The target is the cyclic nucleotide-binding protein of Trichosporon asahii var. asahii.

Target sequence: MATLSMNTNSVFHVPPPTSSALLNNEPALQVNDQDLTIMTVKGQYYWHVHASSDEMFYVMDGDLTLQMRPVRQEGEPERAEDDADRTIQLTKGDIFVVPKNTEHRSGSKEGAQVMFLLRQGSLDFMSDDKVEEGGKITGHGE

Starting minibinder: QTFLEEIIEFLEELHEKEKDKGSLSDIEDEYYKYKNNDDFFKNEDQKELFKKYYKKFYLFLQIF

Structure prediction before any mutation:
């Protein structure tokens, strides 16, 4: 298997929207230290934060609701799930950049195709790589 | 229905159940319940396919 980036010196044609975000098989396109991802998304997603990366949202098709709030500081009360400082409506052609260290979530009732830009290394992986082989127990095991 | 289609349905149902009150940590914890259940899979190919798409799902939830 080649280790070269899939986006070097090649034309990438944006695929049509899919019926499910999980069936989106397009790899991230790598530009400098950024990953560019295109996804079709539908429904409501979780609050989350990227501590060290801004996140660009570019709505290529459909409509997207984007909500933001400050990261909860220790000692502050729990907030309601729908408690947002800011709610933004984005439609085709709109670009918005969520600043780093800003808790946010998005949703699309009818679906949207969205291009995302994030610094490489901003996502946490589920770590199969941390589980010891051969029956040693890490958290739970065999 | 293919096993991939079953995985996608499973993950979409999991998302629907957890979207209002779940966390990414809960999603990761749930994975280990299934990964370690040999009765859930017919063979190693199914297990590897499930692992692939669960990890994709976990990453996806952090983008959107």
């Amino acid at each position: 298997m080649a280790t070269l980036s899939m986006n070097t010196n090649s034309v990438f044609h944006v695929p049509p929207p899919t019926s499910s975000a999980l069936l989106n098989n397009e790899p991230a396109l790598q530009v400098n230290d950024q990953d560019l991802t295109i996804m079709t998304v539908k429904g409501q997603y979780y609050w989350h934060v990227h501590a060290s990366s801004d996140e660009m949202f570019y709505v290529m098709d459909g409509d997207l609701t984007l909500q933001m709030r400050p990261v909860r500081q220790e000692g502050e009360p729990e907030r309601a799930e729908d408690d947002a400082d800011r709610t933004i409506q984005l439609t085709k052609g709109d670009i918005f950049v969520v600043p780093k260290n800003t808790e946010h979530r998005s949703g699309s009732k009818e679906g949207a195709q969205v291009m995302f830009l994030l610094r490489q290394g901003s996502l946490d992986f589920m770590s199969d790589d941390k589980v010891e082989e051969g029956g040693k127990i890490t958290g739970h095991g065999e | 229905q293919t096993f991939l289609e079953e995985i996608i349905e499973f993950l979409e149902e999991l998302h629907e159940k957890e979207k209002d009150k779940g966390s990414l940590s809960d999603i990761e914890d749930e994975y280990y319940k299934y990964k370690n259940n040999d009765d859930f899979f017919k063979n190693e190919d199914q297990k590897e396919l499930f692992k692939k798409y669960y990890k994709k799902f976990y990453l996806f939830l952090q983008i959107f």

Every structure and every change in binding described here is the prediction of a computational model, and none was observed in an experiment.

The first step made the mutations E18S and K35Y in the binder, and predicted affinity stayed about the same. Position 18 lay in helix 1 and position 35 in helix 2, but neither could be placed reliably against the target before or after, so no contact explained the result. The starting design remained the template.

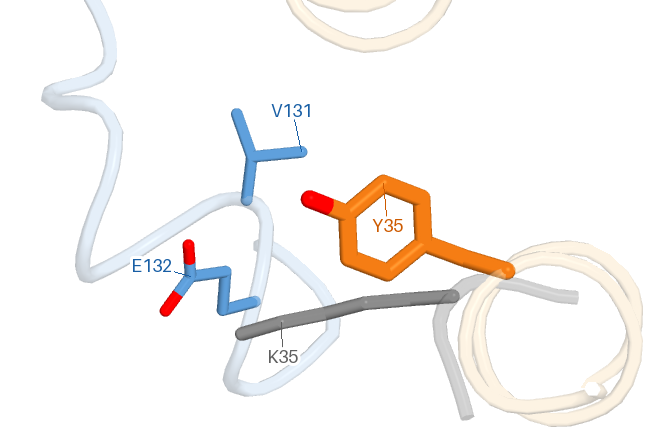
K35Y near target V131 and E132, with the old binder laid onto the new pose, the old side chain in gray, the new one in orange and target residues in blue. Only one of the repeated predictions is pictured each time, with dashes for its possible hydrogen bonds; only those that persist from model to model count as bonds in the text.

K55R, in helix 3, left predicted affinity essentially unchanged. The lysine had no dependable placement, whereas the arginine lay against target D129 and formed a salt bridge with it. That charge pairing brought no evident gain, and the mutation was not kept.

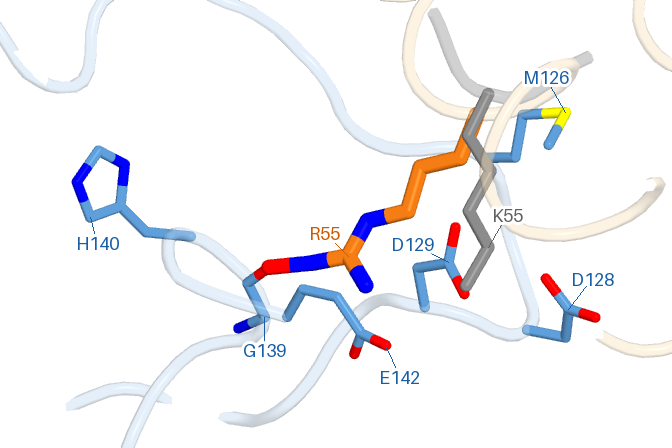
K55R with target M126, D128, D129 and H140.

With L11S in helix 1, predicted affinity decreased. The docking was uncertain for both versions, so contacts offered no explanation. Serine is smaller and a poorer helix former than leucine, and it may have weakened the binder's own fold.

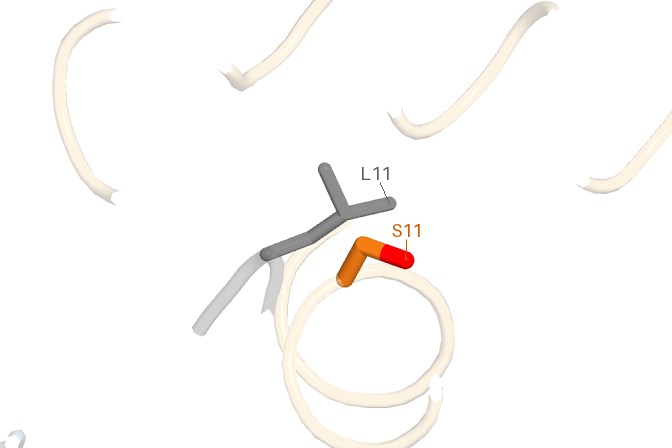
L11S, with the old binder laid onto the new pose and no target residue close enough to be drawn.

The next step paired K35I with F64I, and predicted affinity increased. Both positions now had a defined place on the target. I35, in helix 2, only grazed target D128. I64, at the binder's C-terminus, nestled against target M39, V41 and Y45 and made a backbone hydrogen bond to S106.

A compact aliphatic side chain plausibly suited that hydrophobic pocket better than a phenyl ring, although the two mutations were not tested separately. This design became the template.

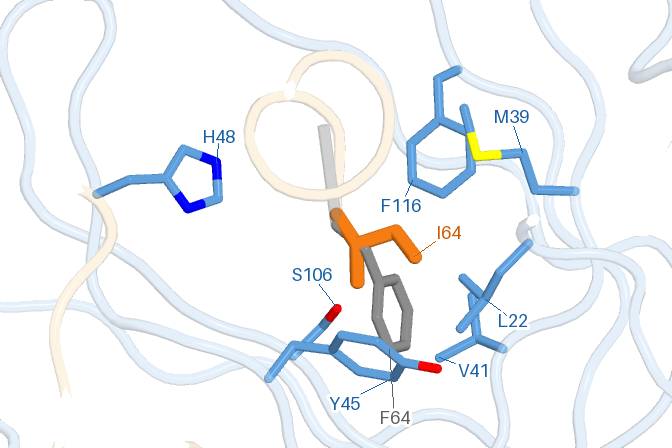
F64I with target M39, V41, Y45 and S106.

K21G, E28I, L59K and I63L together decreased predicted affinity. In helix 3, L59 had rested on target L123 and F125, while the lysine kept only L123. I63 had reached target T37, M39, F116, L118 and L123, and the leucine lost M39 and L118.

Position 28, in helix 2, slipped away from target M126, and loop position 21 stayed marginal. Elsewhere, binder Y58 gained target F125, but binder H15 lost its packing and a hydrogen bond with target Y46. Thinner hydrophobic contact was a likely cost, though no single mutation could be blamed.

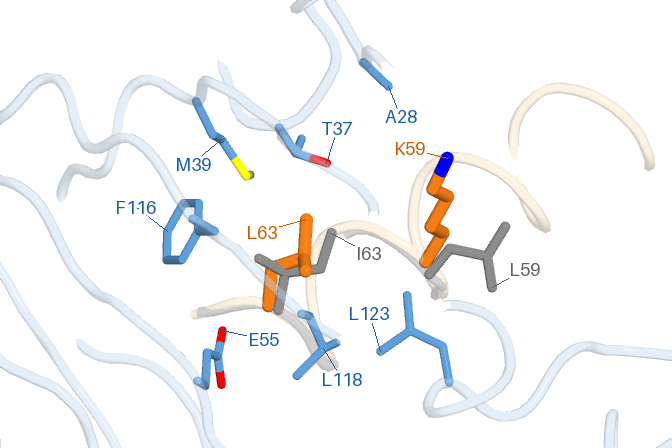
I63L and L59K with target T37, M39, F116, L118 and L123.

Predicted affinity decreased with L24T alone. The leucine, at the start of helix 2, had leaned on the rings of target Y46 and H48, and the threonine could not be placed with confidence. Being shorter and more polar, threonine was probably a poor cover for that aromatic surface. The template kept L24.

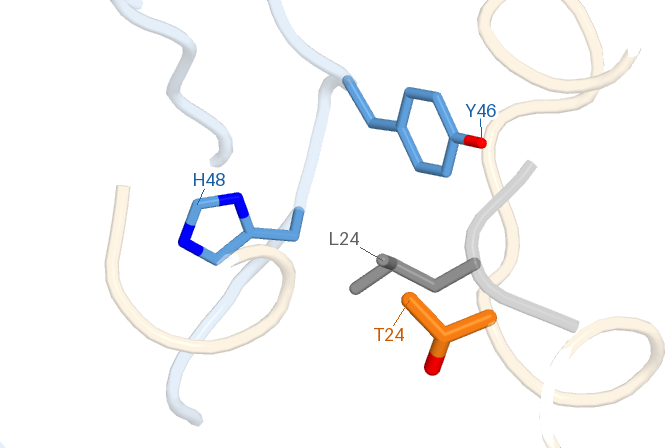
L24T with target Y46 and H48.

The combination of I7P, K51L, Y58H and F60Y lowered predicted affinity. In helix 3, K51L removed a salt bridge to target D128, and Y58H kept target M126 but gave up D124. Y60 held on to target M39 and added a hydrogen bond to the backbone of N24.

Position 7 made no lasting contact either way, but proline could have disturbed helix 1. Binder G22 and L24 gained backbone hydrogen bonds with target W47, while binder E28 and Y31 lost target M126. The new hydrogen bonds apparently did not make up for the losses.

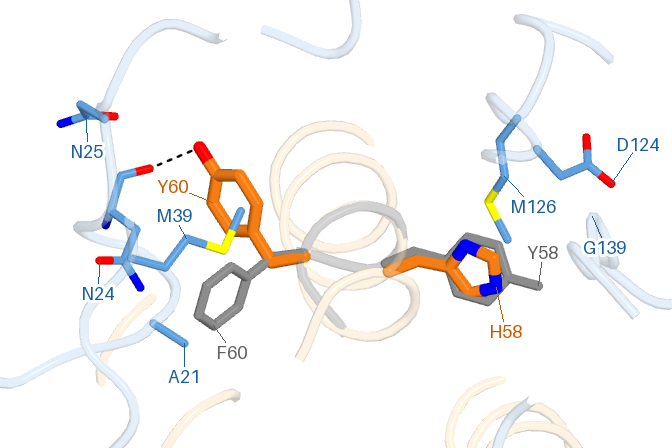
F60Y and Y58H with target N24, M39, D124 and M126.

I8K and S23T came next, and predicted affinity increased. In helix 1, the lysine lay against target L23 just as the isoleucine had, and loop position 23 still only brushed target Y46. The new contact was elsewhere, between binder K56 and target L23.

Lysine can lay its carbon chain on a leucine while keeping its charge in water, which may have suited this spot, but the contacts did not show which mutation helped. Both entered the template.

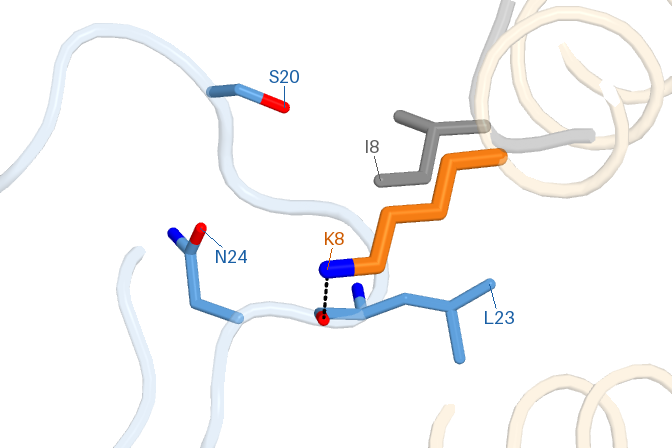
I8K with target S20, L23 and N24.

A step combining E12L, H15W, L59V and I64Y produced a large decrease in predicted affinity, and the pose became unreliable. E12 had been peripheral, but H15, in helix 1, had packed against target Y45 and Y46 and hydrogen-bonded to Y46.

Tryptophan may have been too bulky there, valine too short to reach target L123 and F125, and tyrosine too large for the pocket around position 64. With all of them changed at once, these remained possibilities.

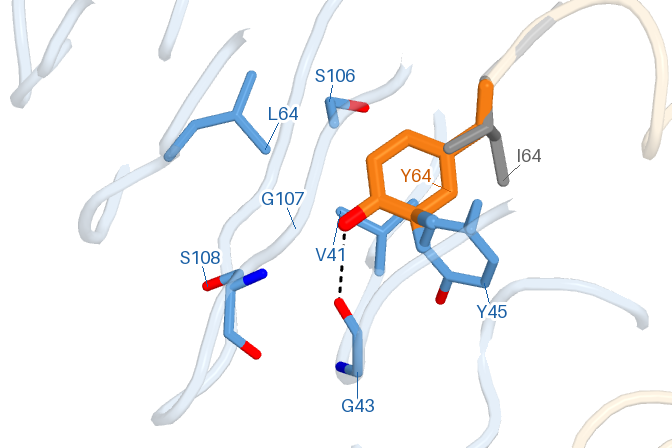
I64Y with target V41, Y45 and S106.

D20G, in the loop after helix 1, decreased predicted affinity. The aspartate had been only loosely near target E81. The glycine formed a backbone hydrogen bond with target Q44, and binder L24 formed one with target W47.

However, binder H15 and L24 both lost their packing on target Y46, and H15 lost its backbone hydrogen bond to it. The more flexible loop seemed to have settled at the expense of that tyrosine, and the mutation was set aside.

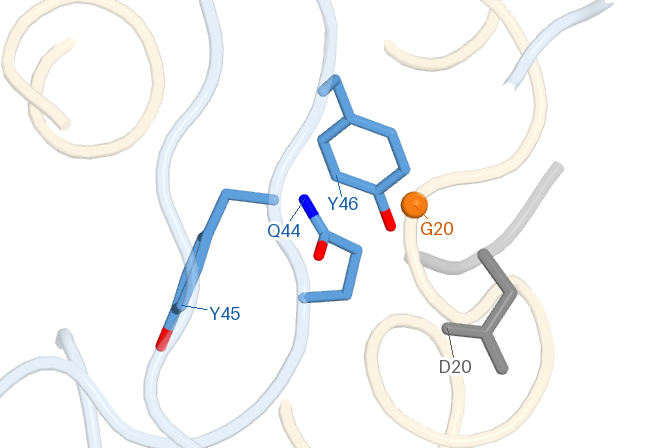
D20G with target Q44, Y45 and Y46, the old binder laid onto the new pose.

L59P caused predicted affinity to decrease sharply. The leucine's contacts with target L123 and F125 gave way to an uncertain pose. Proline lacks both leucine's reach and the backbone NH that a helix needs, so it probably removed a hydrophobic anchor and distorted helix 3 as well.

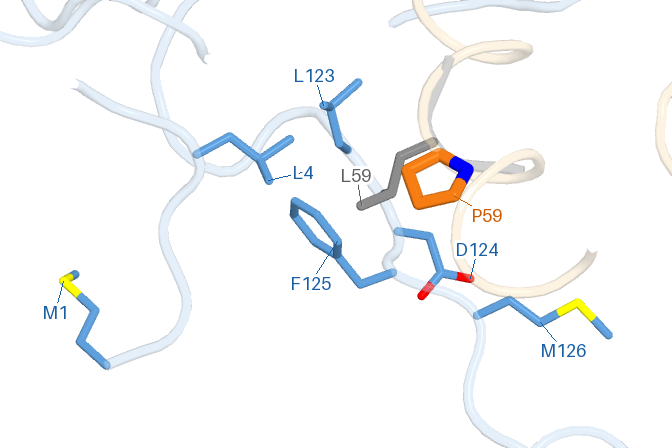
L59P with target M1, L123, F125 and M126.

With E12V, G22Y, Y58I and I64W, predicted affinity decreased steeply and no reliable pose remained. E12 and G22 had been at the fringe of the interface, whereas Y58 had lain on target M126 and I64 in the pocket lined by target M39, V41 and Y45.

A large ring at position 64 was again a suspect, though replacing the loop glycine or the tyrosine in helix 3 could also have been responsible.

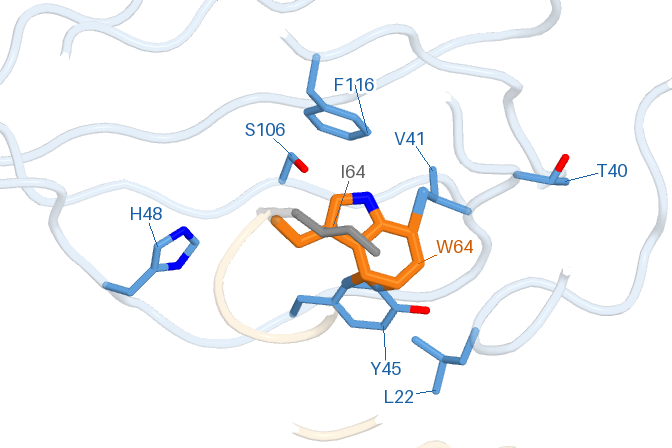
I64W with target L22, V41, Y45, H48 and F116.

The single mutation E18L increased predicted affinity. The glutamate, late in helix 1, had packed against target Y46, while the leucine made only glancing contact with it, so the contacts did not account for the gain. Leucine may have steadied the helix, or losing a negative charge may have helped in this template, although E18S had shown no benefit alongside K35Y in the starting design. L18 was carried forward.

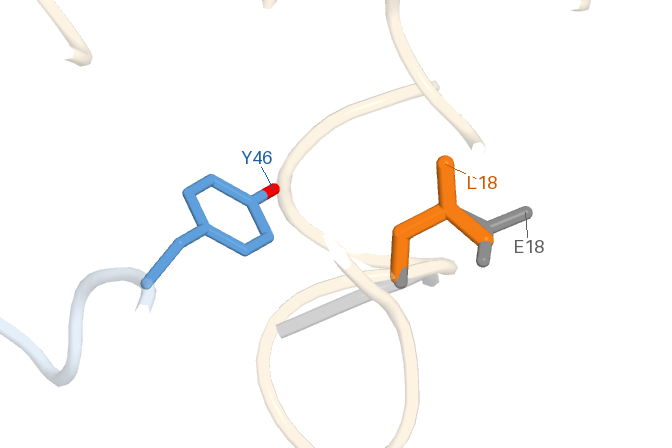
E18L with target Y46.

K8W, D29K, I35Y and Y58V brought a large decrease in predicted affinity and left the docking unresolved. D29 and I35, both in helix 2, had hardly reached the target. The firmer contacts at stake were binder K8 on target L23 and binder Y58 on target M126. Valine offers much less surface than tyrosine and favors helices less, so it was one plausible culprit among several.

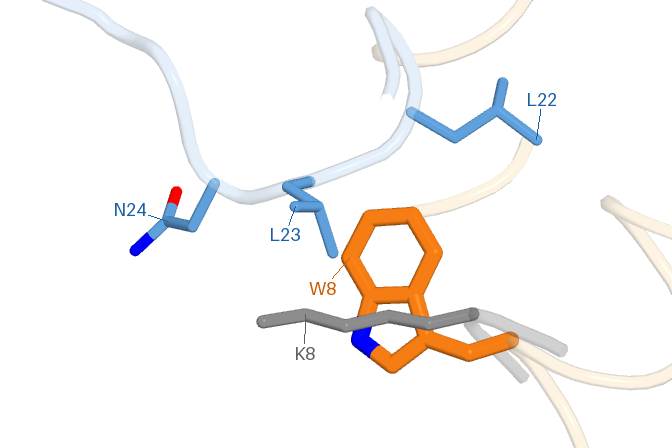
K8W with target L22, L23 and N24.

Predicted affinity decreased markedly with I35R, Y53V, K56Y and I64N. R35 gained hydrogen bonds to the backbone of target D128 and K130, but positions 53 and 56 in helix 3 both let go of target L23, and binder Y32 lost its packing on target S127.

N64 kept target V41 and Y45 and bonded to the backbone of S106, yet no longer reached M39. As a group, the mutations exchanged hydrophobic packing for polar contacts, which appeared to be a poor trade.

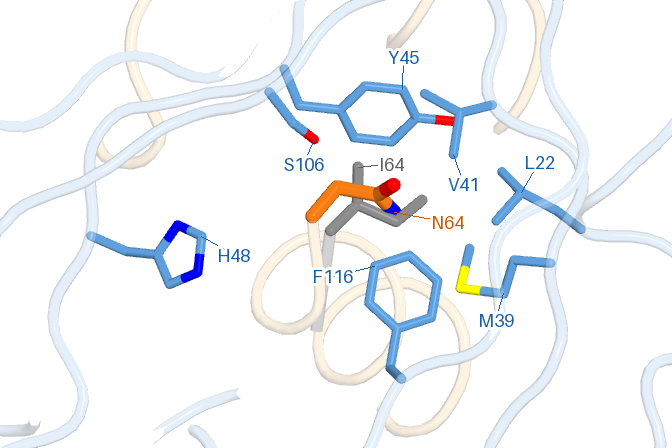
I64N with target M39, V41, Y45 and S106.

D26N, E28P, Y32K and F60I together decreased predicted affinity by a wide margin, and the pose was no longer trustworthy. D26 had made no regular contact. E28 had rested on target M126, Y32 had packed on target S127 and K130 and bonded to the S127 backbone, and F60 had spanned target L22, L23 and M39. The step removed these aromatic side chains and put a proline into helix 2, any of which could have been costly.

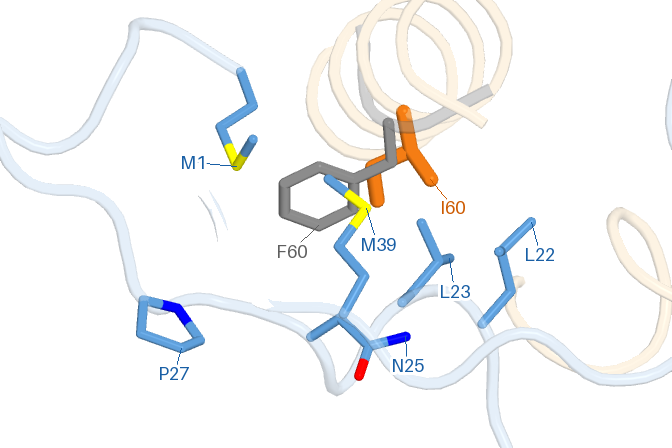
F60I with target M1, L22, L23 and M39.

When K19R, D20G, T23S and E28R were combined, predicted affinity increased. The binder shifted on the target. K19 had only skimmed target Q44 and Y46, whereas the arginine hydrogen-bonded to the backbone of K42 and Q44 and lay against G43 and Y46. G20 made only light contacts.

S23, restored to its starting identity, packed against target W47, and binder G22 and L24 formed backbone hydrogen bonds with that residue. R28 kept the contact with target M126, while binder Y32 lost its packing on target S127.

D20G had been unfavorable alone in an earlier template. Here arginine, which can donate several hydrogen bonds, may have secured the flexible loop without sacrificing target Y46, although no variant isolated its role. This design became the template.

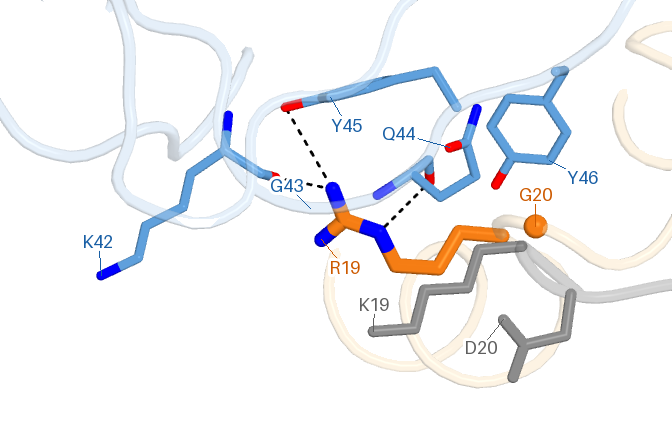
K19R and D20G with target K42, G43, Q44, Y45 and Y46.

L11P, E12G, R19Y and K55R led to a large decrease in predicted affinity. The pose moved again. Y19 lacked the arginine's hydrogen bonds to target K42 and Q44, and G12 lost the glutamate's bond to the backbone of target L22. R55 preserved the lysine's packing on target M126 and its salt bridge with D128.

Position 11 stayed peripheral, but adjacent proline and glycine probably destabilized helix 1. Consistent with that, binder K8 lost target L23, and binder H15 lost target Y45 and its backbone bond to Y46. A new contact between binder I64 and target F116 did not rescue the design.

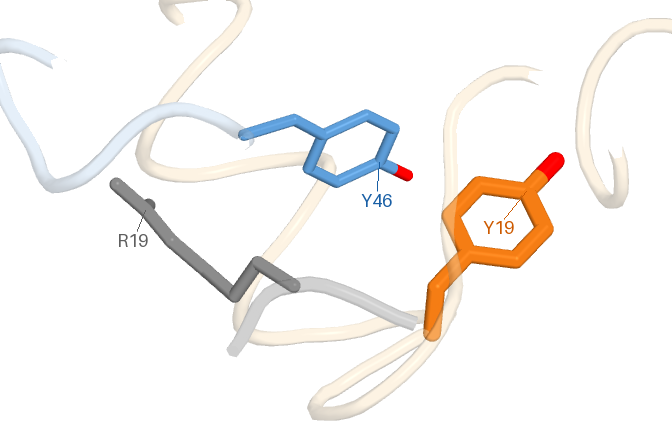
R19Y with target Y46, the old binder laid onto the new pose.

The best design was therefore the template made with K19R, D20G, T23S and E28R. It differed from the start by I8K, E18L, K19R, D20G, E28R, K35I and F64I, with far higher predicted affinity and a confidently modelled interface.

Final design: QTFLEEIKEFLEELHEKLRGKGSLSDIRDEYYKYINNDDFFKNEDQKELFKKYYKKFYLFLQII

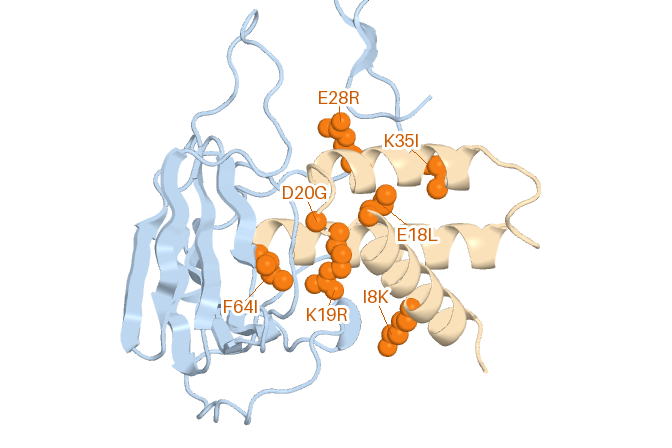
The whole final complex, with the target in pale blue, the binder in pale orange and side chains that differ from the start as orange spheres.

The predictions favored a hydrophobic end to the binder, with L59 on target L123 and F125, F60 on target L22 and M39, and isoleucines at 63 and 64 against target T37, M39, V41, Y45, F116 and L118. Every design with a larger or more polar replacement for I64 fared much worse, though always alongside other mutations.

Around target Y45, Y46 and W47, the favored arrangement used binder H15 for packing and hydrogen bonds, leucine at 24, and arginine at 19 in a glycine-containing loop that paired with the target backbone. At the edges, binder K8, Y53 and K56 covered target L23, binder Y31, Y54 and Y58 lay on target M126, and a positive side chain at 55 met target D128.

The predictions disfavored proline within the helices, smaller and more polar residues at binder positions 11 and 24, and new hydrogen bonds that came at the cost of packing on target L23, M39, Y46 or M126.